The binder covers a surface of the target, a phage protein, made of a charged helix, a neighboring strand and the loops around them.

Target sequence: MKFEKDVAKVKLYFYDGNTFNETYGEFKLNPKAFANRLMRDIDRGNQILFSDNFYDGEDIKSFEIVNYDELLERHLERMAEEDESEE

Starting binder, a 91-residue minibinder: SLEEIIKNGLNVIIPKDEYTVDEIIKILKELLEIFKEVYKLAKEQGKKVRIQLANYEDHVHVFIGPAKGEYTEEEAEEDVQNVIDVLKEEQ

Modelled complex:
Amino acid sequence: MKFEKDVAKVKLYFYDGNTFNETYGEFKLNPKAFANRLMRDIDRGNQILFSDNFYDGEDIKSFEIVNYDELLERHLERMAEEDESEE
Amino acid sequence: SLEEIIKNGLNVIIPKDEYTVDEIIKILKELLEIFKEVYKLAKEQGKKVRIQLANYEDHVHVFIGPAKGEYTEEEAEEDVQNVIDVLKEEQ
């Protein structure tokens, strides 16, 4: 059985006023962990790679995961399904 | 070498069709121990390193290498454990 792939829809806000919409796909994405890692990389000025573009974290003012609630609901549903299976 | 990892980084691809979940978890823990050695050496040289992980459908990707900002061993343990937790849901 193949694992489900989640796609985060990320909006990046730059200090120069530019905004870009990018996607990140990870299998069984935990959106809380993803947001924490992304925030850390940006705050620390590490490069992030989205859709063949390199973004310097120092240039990014903030970000938004547009479908965060959907990703979280799917994550929680996976956790609940795991509990049912084990019975 | 550890010096090469500090300078250029190390990318590790762990194929899910070649390894069981338990084997992948063991490899991730071994990579965490390698990161700790790299961290110690990097700190002696005044350099910063990080570990980054991504869990894809058919593989796990791990990067150990240069960082611009501070990154701690506690953060590395947490980041690795987050991926391990997801992988355990597959058993």
């Amino acid at each position: 059985m193949k694992f489900e792939k989640d796609v985060a829809k990320v909006k990046l806000y730059f200090y120069d006023g530019n905004t870009f919409n990018e996607t990140y796909g990870e299998f069984k994405l935990n959106p809380k962990a993803f947001a924490n890692r992304l925030m850390r990389d940006i705050d620390r000025g590490n490069q992030i790679l989205f859709s063949d573009n390199f973004y310097d974290g120092e240039d990014i003012k903030s970000f938004e995961i547009v479908n965060y609630d959907e990703l979280l609901e799917r994550h929680l549903e996976r956790m609940a399904e795991e509990d049912e299976s084990e019975e | 070498s550890l010096e090469e990892i500090i300078k250029n980084g190390l990318n590790v691809i762990i194929p899910k069709d070649e390894y069981t979940v338990d084997e992948i978890i063991k490899i991730l823990k071994e990579l965490l121990e390698i990161f700790k050695e790299v961290y110690k050496l990097a700190k002696e040289q005044g350099k910063k390193v990080r570990i980054q992980l991504a869990n894809y459908e058919d593989h796990v990707h791990v990067f150990i290498g240069p960082a611009k900002g501070e990154y701690t061993e506690e953060e590395a343990e947490e980041d690795v454990q987050n991926v391990i937790d997801v992988l355990k849901e597959e058993q």

All structures and effects on binding described here are computational estimates, and only experiments could confirm them.

At the start, binder Asp79, Arg50 and Glu75 form salt bridges with Arg40, Asp41 and Arg44 of the target helix, respectively. The binder loop at 68–70 lies along target residues 44–46, and binder Asn55 hydrogen-bonds to the backbone of target Phe27. Each variant makes its changes in the binder and is compared with the incumbent, the best design so far.

N55L + E57D + G69K is predicted to be severely damaging. No reliable complex emerges, so explanations rest on the old contacts. Leucine cannot make the side-chain hydrogen bond from binder Asn55 to target Phe27, aspartate shortens a side chain resting on that residue, and lysine may constrain the loop beside target Arg44.

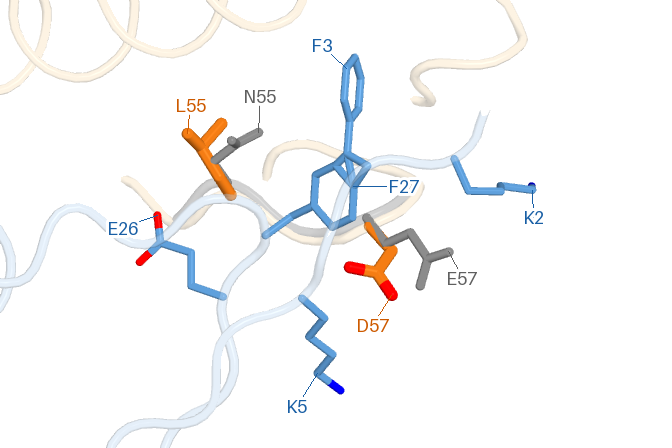
E57D and N55L, overlaid on the earlier pose near target Glu26 and Phe27, with old side chains gray, new ones orange and target residues blue. The close-ups each come from a single predicted structure, whose polar contacts are dashed; the description keeps to bonds found in a majority of the models.

K68S + Y71Q is computed to be unfavorable, and its binding mode is uncertain. Binder Lys68 lies against target Gly45, a contact that the small serine may not preserve. Binder Tyr71 only grazes target Arg40 and Arg44.

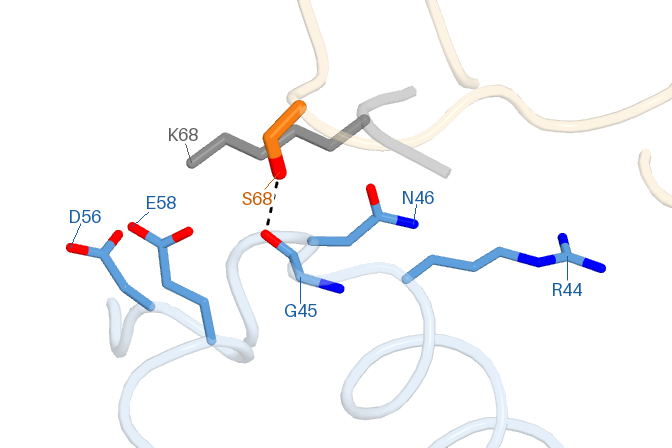
K68S near target Gly45, Asn46 and Glu58.

K68D + E75K is computed to be strongly unfavorable and yields no dependable pose. Both changes reverse a charge. Replacing binder Glu75, in the third helix, would turn a salt bridge with target Arg44 into a meeting of positive charges, a plausible cause.

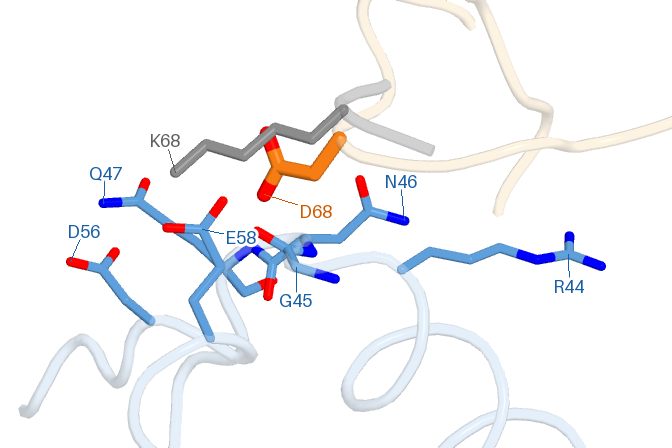
K68D, overlaid on the earlier pose near target Gly45, Asn46 and Glu58.

Y56K + D79S + E89R is predicted to be damaging, with no well-defined complex. Binder Tyr56 lightly contacts target residues 25–27. Removing binder Glu89 should ease repulsion from target Glu82, but any benefit may be outweighed by losing the salt bridge between binder Asp79 and target Arg40.

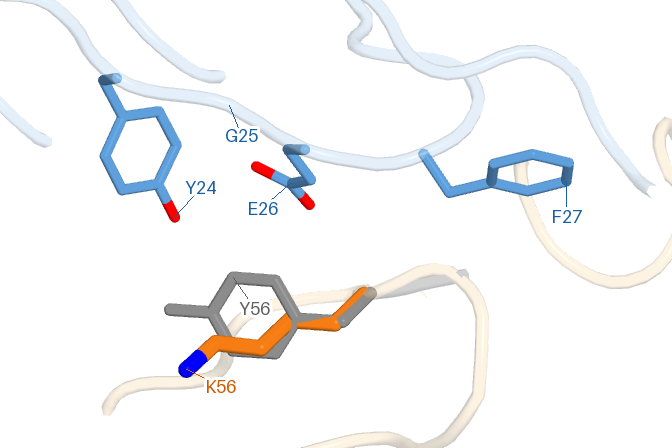
Y56K, overlaid on the earlier pose near target Tyr24, Glu26 and Phe27.

E70I + D79N + Q91K is computed to be unfavorable and cannot be placed reliably. Asparagine keeps the shape of binder Asp79 but lacks its charge, suggesting that target Arg40 prefers an acid. Binder Glu70 bonds to target Arg44 through its backbone, while binder Gln91 has no persistent partner.

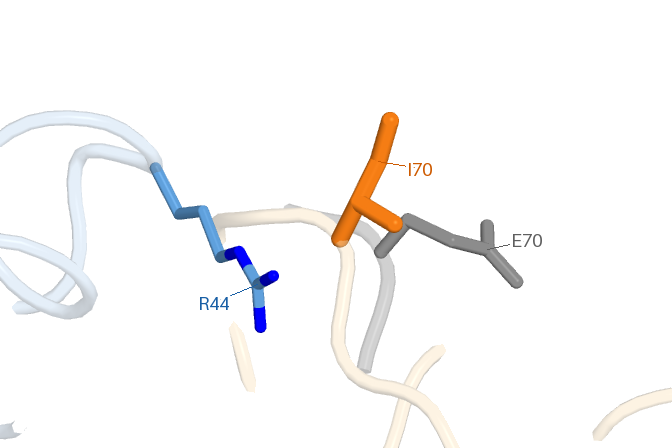
E70I, overlaid on the earlier pose beside target Arg44.

R50V + Y71H is predicted to be advantageous and becomes the incumbent. Binder Val50, in the second strand, gives up the salt bridge to target Asp41 and only brushes target Asn46 and Gln47. Asp41 instead hydrogen-bonds to binder His71 and Gln52, and binder Gln52 and Pro66 gain bonds to target Gln47. Removing the long arginine may allow these polar groups to approach, although neither change is tested alone.

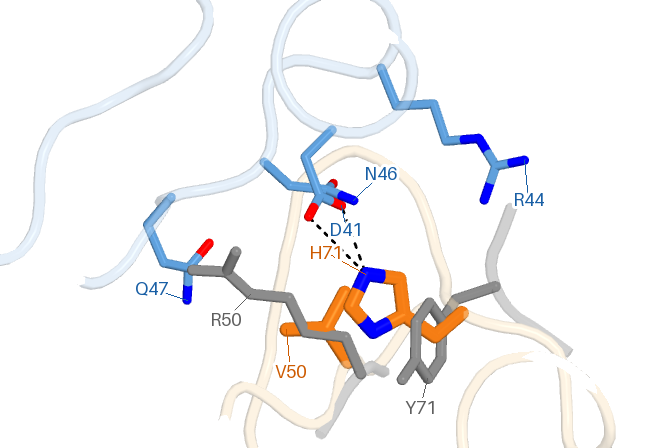
Y71H and R50V near target Asp41, Asn46 and Gln47, with the old binder overlaid on the new pose.

A54P + K68R is computed to be unfavorable. Binder Arg68 keeps the salt bridge that Lys68 now makes with target Glu58 and adds contacts with target Gly45 and Asn46. However, the packing of binder Ala54 on target Leu49 disappears, as does the bond from binder Pro66 to target Gln47. Proline lacks a backbone amide hydrogen and may distort the strand.

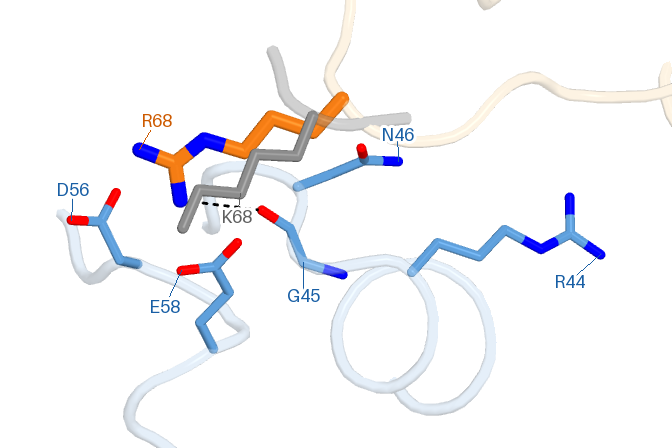
K68R near target Gly45, Asn46 and Glu58.

Q52N + N55H + F63R is computed to be strongly favorable and is carried forward. In the incumbent, binder Asn55 only skims target Gly25 and Glu26; His55 restores the hydrogen bonds to the target Phe27 backbone and also packs against that residue. Binder Asn52 trades its predecessor's hydrogen bonds for added contact with target Phe54, which binder Arg63 touches as phenylalanine did. Binder Ala54 and Tyr56 gain packing on the target loop at 24–26, so a closer fit there may account for the gain.

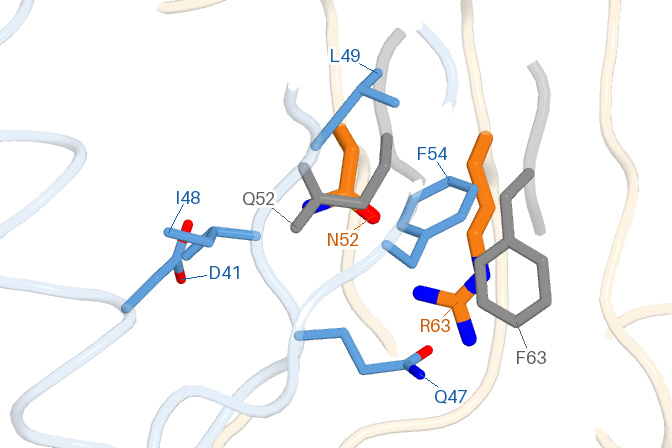
Q52N and F63R near target Gln47, Leu49 and Phe54.

E57D + H59Y + G69K is predicted to be highly damaging, leaving the pose unresolved. Binder Glu57 pairs with target Lys2, and binder His59 hydrogen-bonds to target Asp52; a shorter acid and a larger ring may disrupt these contacts. Lysine at binder 69, beside target Asn46, is another possible cause.

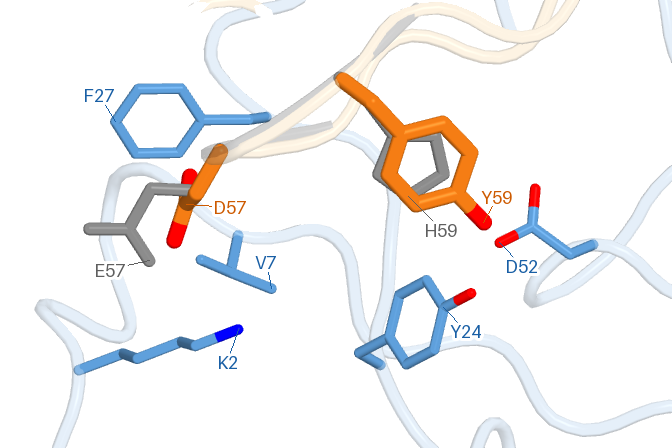
E57D and H59Y, overlaid on the earlier pose near target Lys2, Phe27 and Asp52.

V50Q + E57R is predicted to be advantageous and replaces the incumbent. Binder Gln50 reaches farther than valine, packing on target Asn46 and Gln47 and hydrogen-bonding to the latter's backbone. Binder Asn52 and Arg63 also gain bonds to target Gln47. Binder Arg57 stays against target Phe27 but loses the salt bridge to target Lys2, and binder His71 releases target Asp41. The network around Gln47 plausibly outweighs these losses.

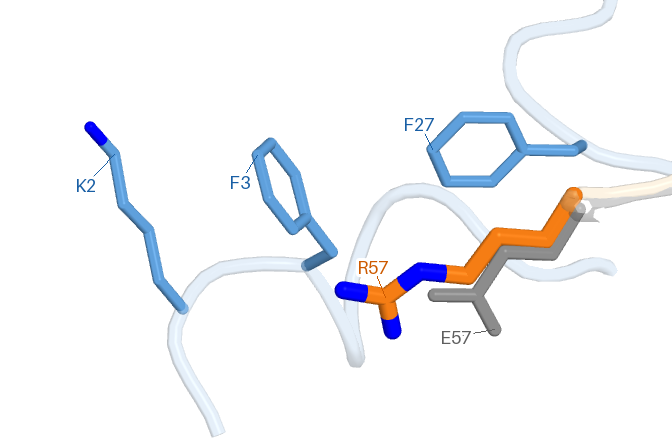
E57R near target Lys2, Phe3 and Phe27.

K68P + E75N is computed to be markedly unfavorable, without a trustworthy pose. The changes remove the charges that pair with target Glu58 and Arg44. Proline may also reshape the binder loop where its backbone bonds to target Asn46.

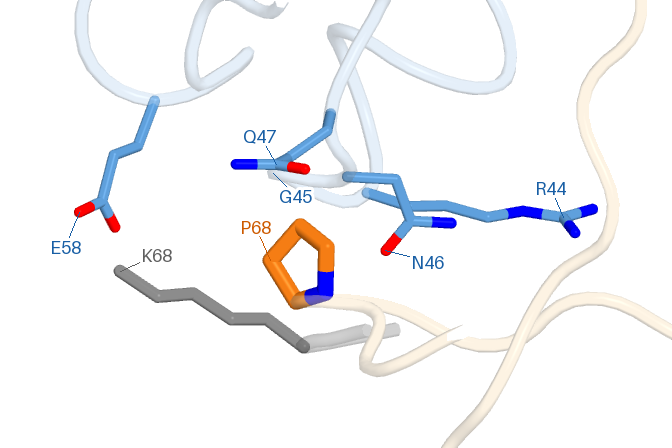
K68P, overlaid on the earlier pose near target Asn46 and Glu58.

G69E + H71Q is predicted to be tolerated, with essentially no net effect, and the incumbent stays. Binder Glu69 keeps the backbone bond to target Asn46 and adds packing on target Arg44, while binder Gln71 loses histidine's hydrogen bond to target Arg40. These effects may cancel, and glycine appears not to be essential at 69.

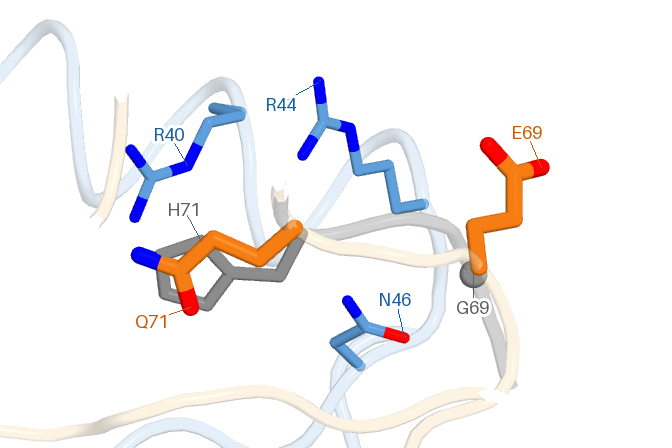
G69E and H71Q near target Arg40, Arg44 and Asn46.

A54Y + R63M + K68T is predicted to be severely damaging. Binder Tyr54 keeps contact with target Leu49 but not Glu26, and binder Thr68 exchanges the salt bridge to target Glu58 for contacts with target Gly45. Binder Met63 loses arginine's hold on target Gln47 and Phe54, and binder Gln50 also detaches from Gln47. Weakening that network is a likely contributor.

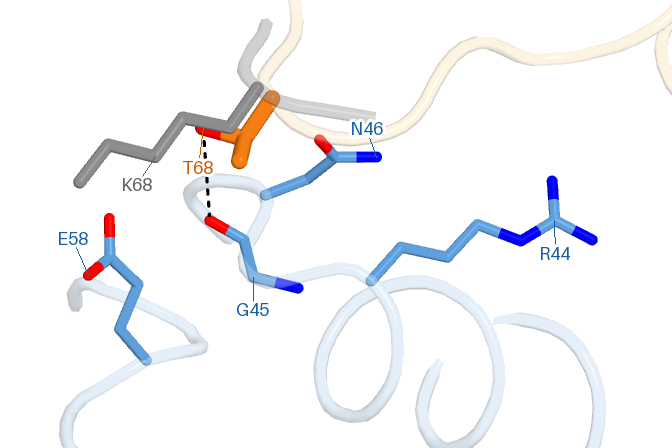
K68T near target Gly45, Asn46 and Glu58.

H55Y + N82Y is computed to be strongly unfavorable. Binder Asn82, in the third helix, only grazes target Ala33, whereas tyrosine packs on target Leu29, Asn30 and Arg37 and bonds to the Asn30 backbone. Binder Tyr55 still touches target Phe27 but loses histidine's hydrogen bonds to its backbone. Those bonds may matter more than the added packing, or the bulk at 82 may shift the binder.

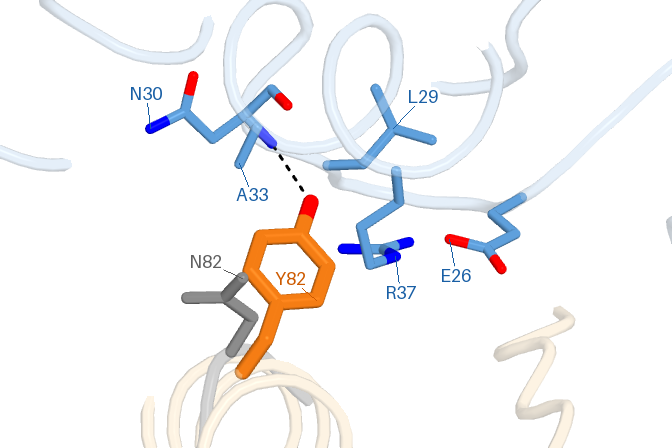
N82Y near target Leu29, Asn30, Ala33 and Arg37.

H55F + Y56V + E70N is predicted to be very damaging and gives no credible complex. Phenylalanine cannot supply the side-chain hydrogen bond of binder His55. Valine is probably too short to replace binder Tyr56, which packs along target residues 24–26 and bonds to the backbone of target Ser51 and Asp52. The effect at binder 70, next to target Arg44, is unclear.

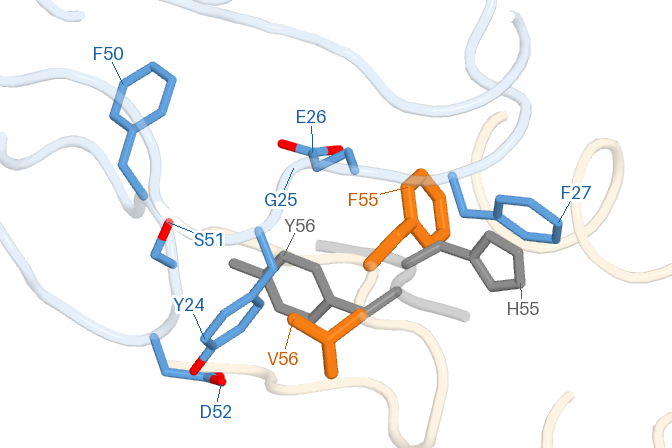
Y56V and H55F, overlaid on the earlier pose near target Tyr24, Phe27, Ser51 and Asp52.

R63Y + G69E is computed to be highly unfavorable. Binder Tyr63 retains packing on target Phe54, but binder positions 50, 52 and 63 all lose their hydrogen bonds to target Gln47. Binder Glu69 makes the same contacts as in the tolerated variant, which points to the loss of arginine as the likelier cause.

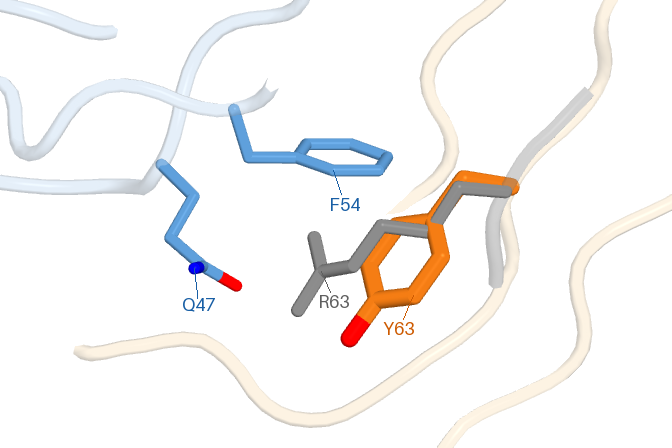
R63Y beside target Gln47 and Phe54.

Y56F + E75R is predicted to be severely damaging, with no settled pose. Phenylalanine keeps the ring of binder Tyr56 but lacks the hydroxyl that bonds to target Ser51 and Asp52. Arginine at binder 75 would replace attraction to target Arg44 with repulsion. Either could explain the result.

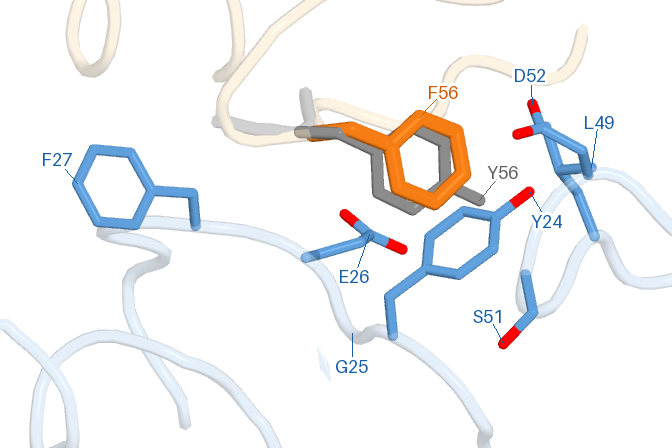
Y56F, overlaid on the earlier pose near target Tyr24, Ser51 and Asp52.

Y56H + K68W + E70H is computed to be strongly unfavorable, and its placement is unreliable. Histidine at binder 56 may not span the target loops as tyrosine does, and tryptophan at 68 cannot form the salt bridge to target Glu58. Histidine at 70 further alters the loop that bonds to target Arg44.

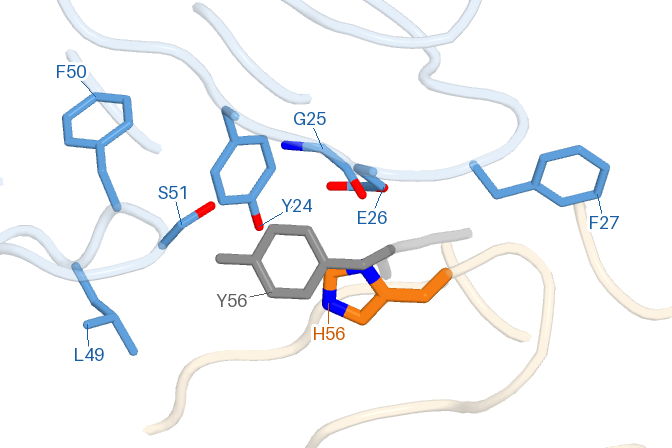
Y56H, overlaid on the earlier pose near target Tyr24, Glu26 and Ser51.

The best design overall carries R50Q + Q52N + N55H + E57R + F63R + Y71H. It is computed to be far more favorable than the start, and its interface is modelled with confidence.

Final sequence: SLEEIIKNGLNVIIPKDEYTVDEIIKILKELLEIFKEVYKLAKEQGKKVQINLAHYRDHVHVRIGPAKGEHTEEEAEEDVQNVIDVLKEEQ

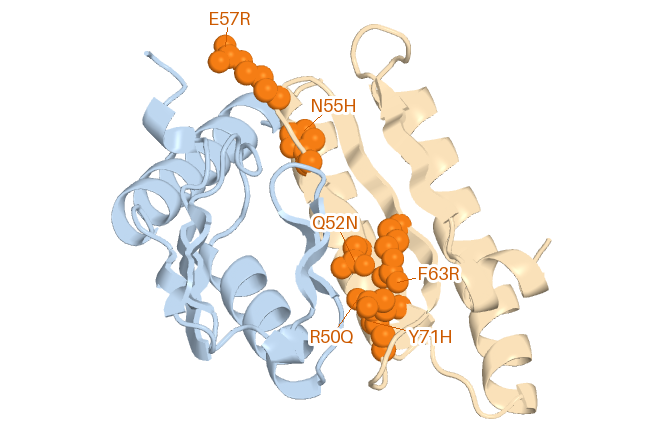
The final complex, with the target pale blue, the binder pale orange and side chains that differ from the start as orange spheres.

Because every variant combines changes, preferences at single positions remain inferences. The predictions favor hydrogen-bonding side chains around target Gln47, supplied by binder Gln50, Asn52 and Arg63, with small Ala54 against target Leu49. They favor histidine at binder 55, which both packs on target Phe27 and bonds to its backbone, and tyrosine at 56, bridging target residues 24–26 and 51–52. Charge complementarity is favored through acids at binder 75 and 79, facing target Arg44 and Arg40, and a long basic side chain at 68, facing target Glu58. Binder positions 57, 69 and 71 appear more permissive. The predictions argue against neutralizing or reversing the charges at 68, 75 and 79, placing proline at 54 or 68, and trading the hydrogen bonds at 55, 56 or 63 for packing alone.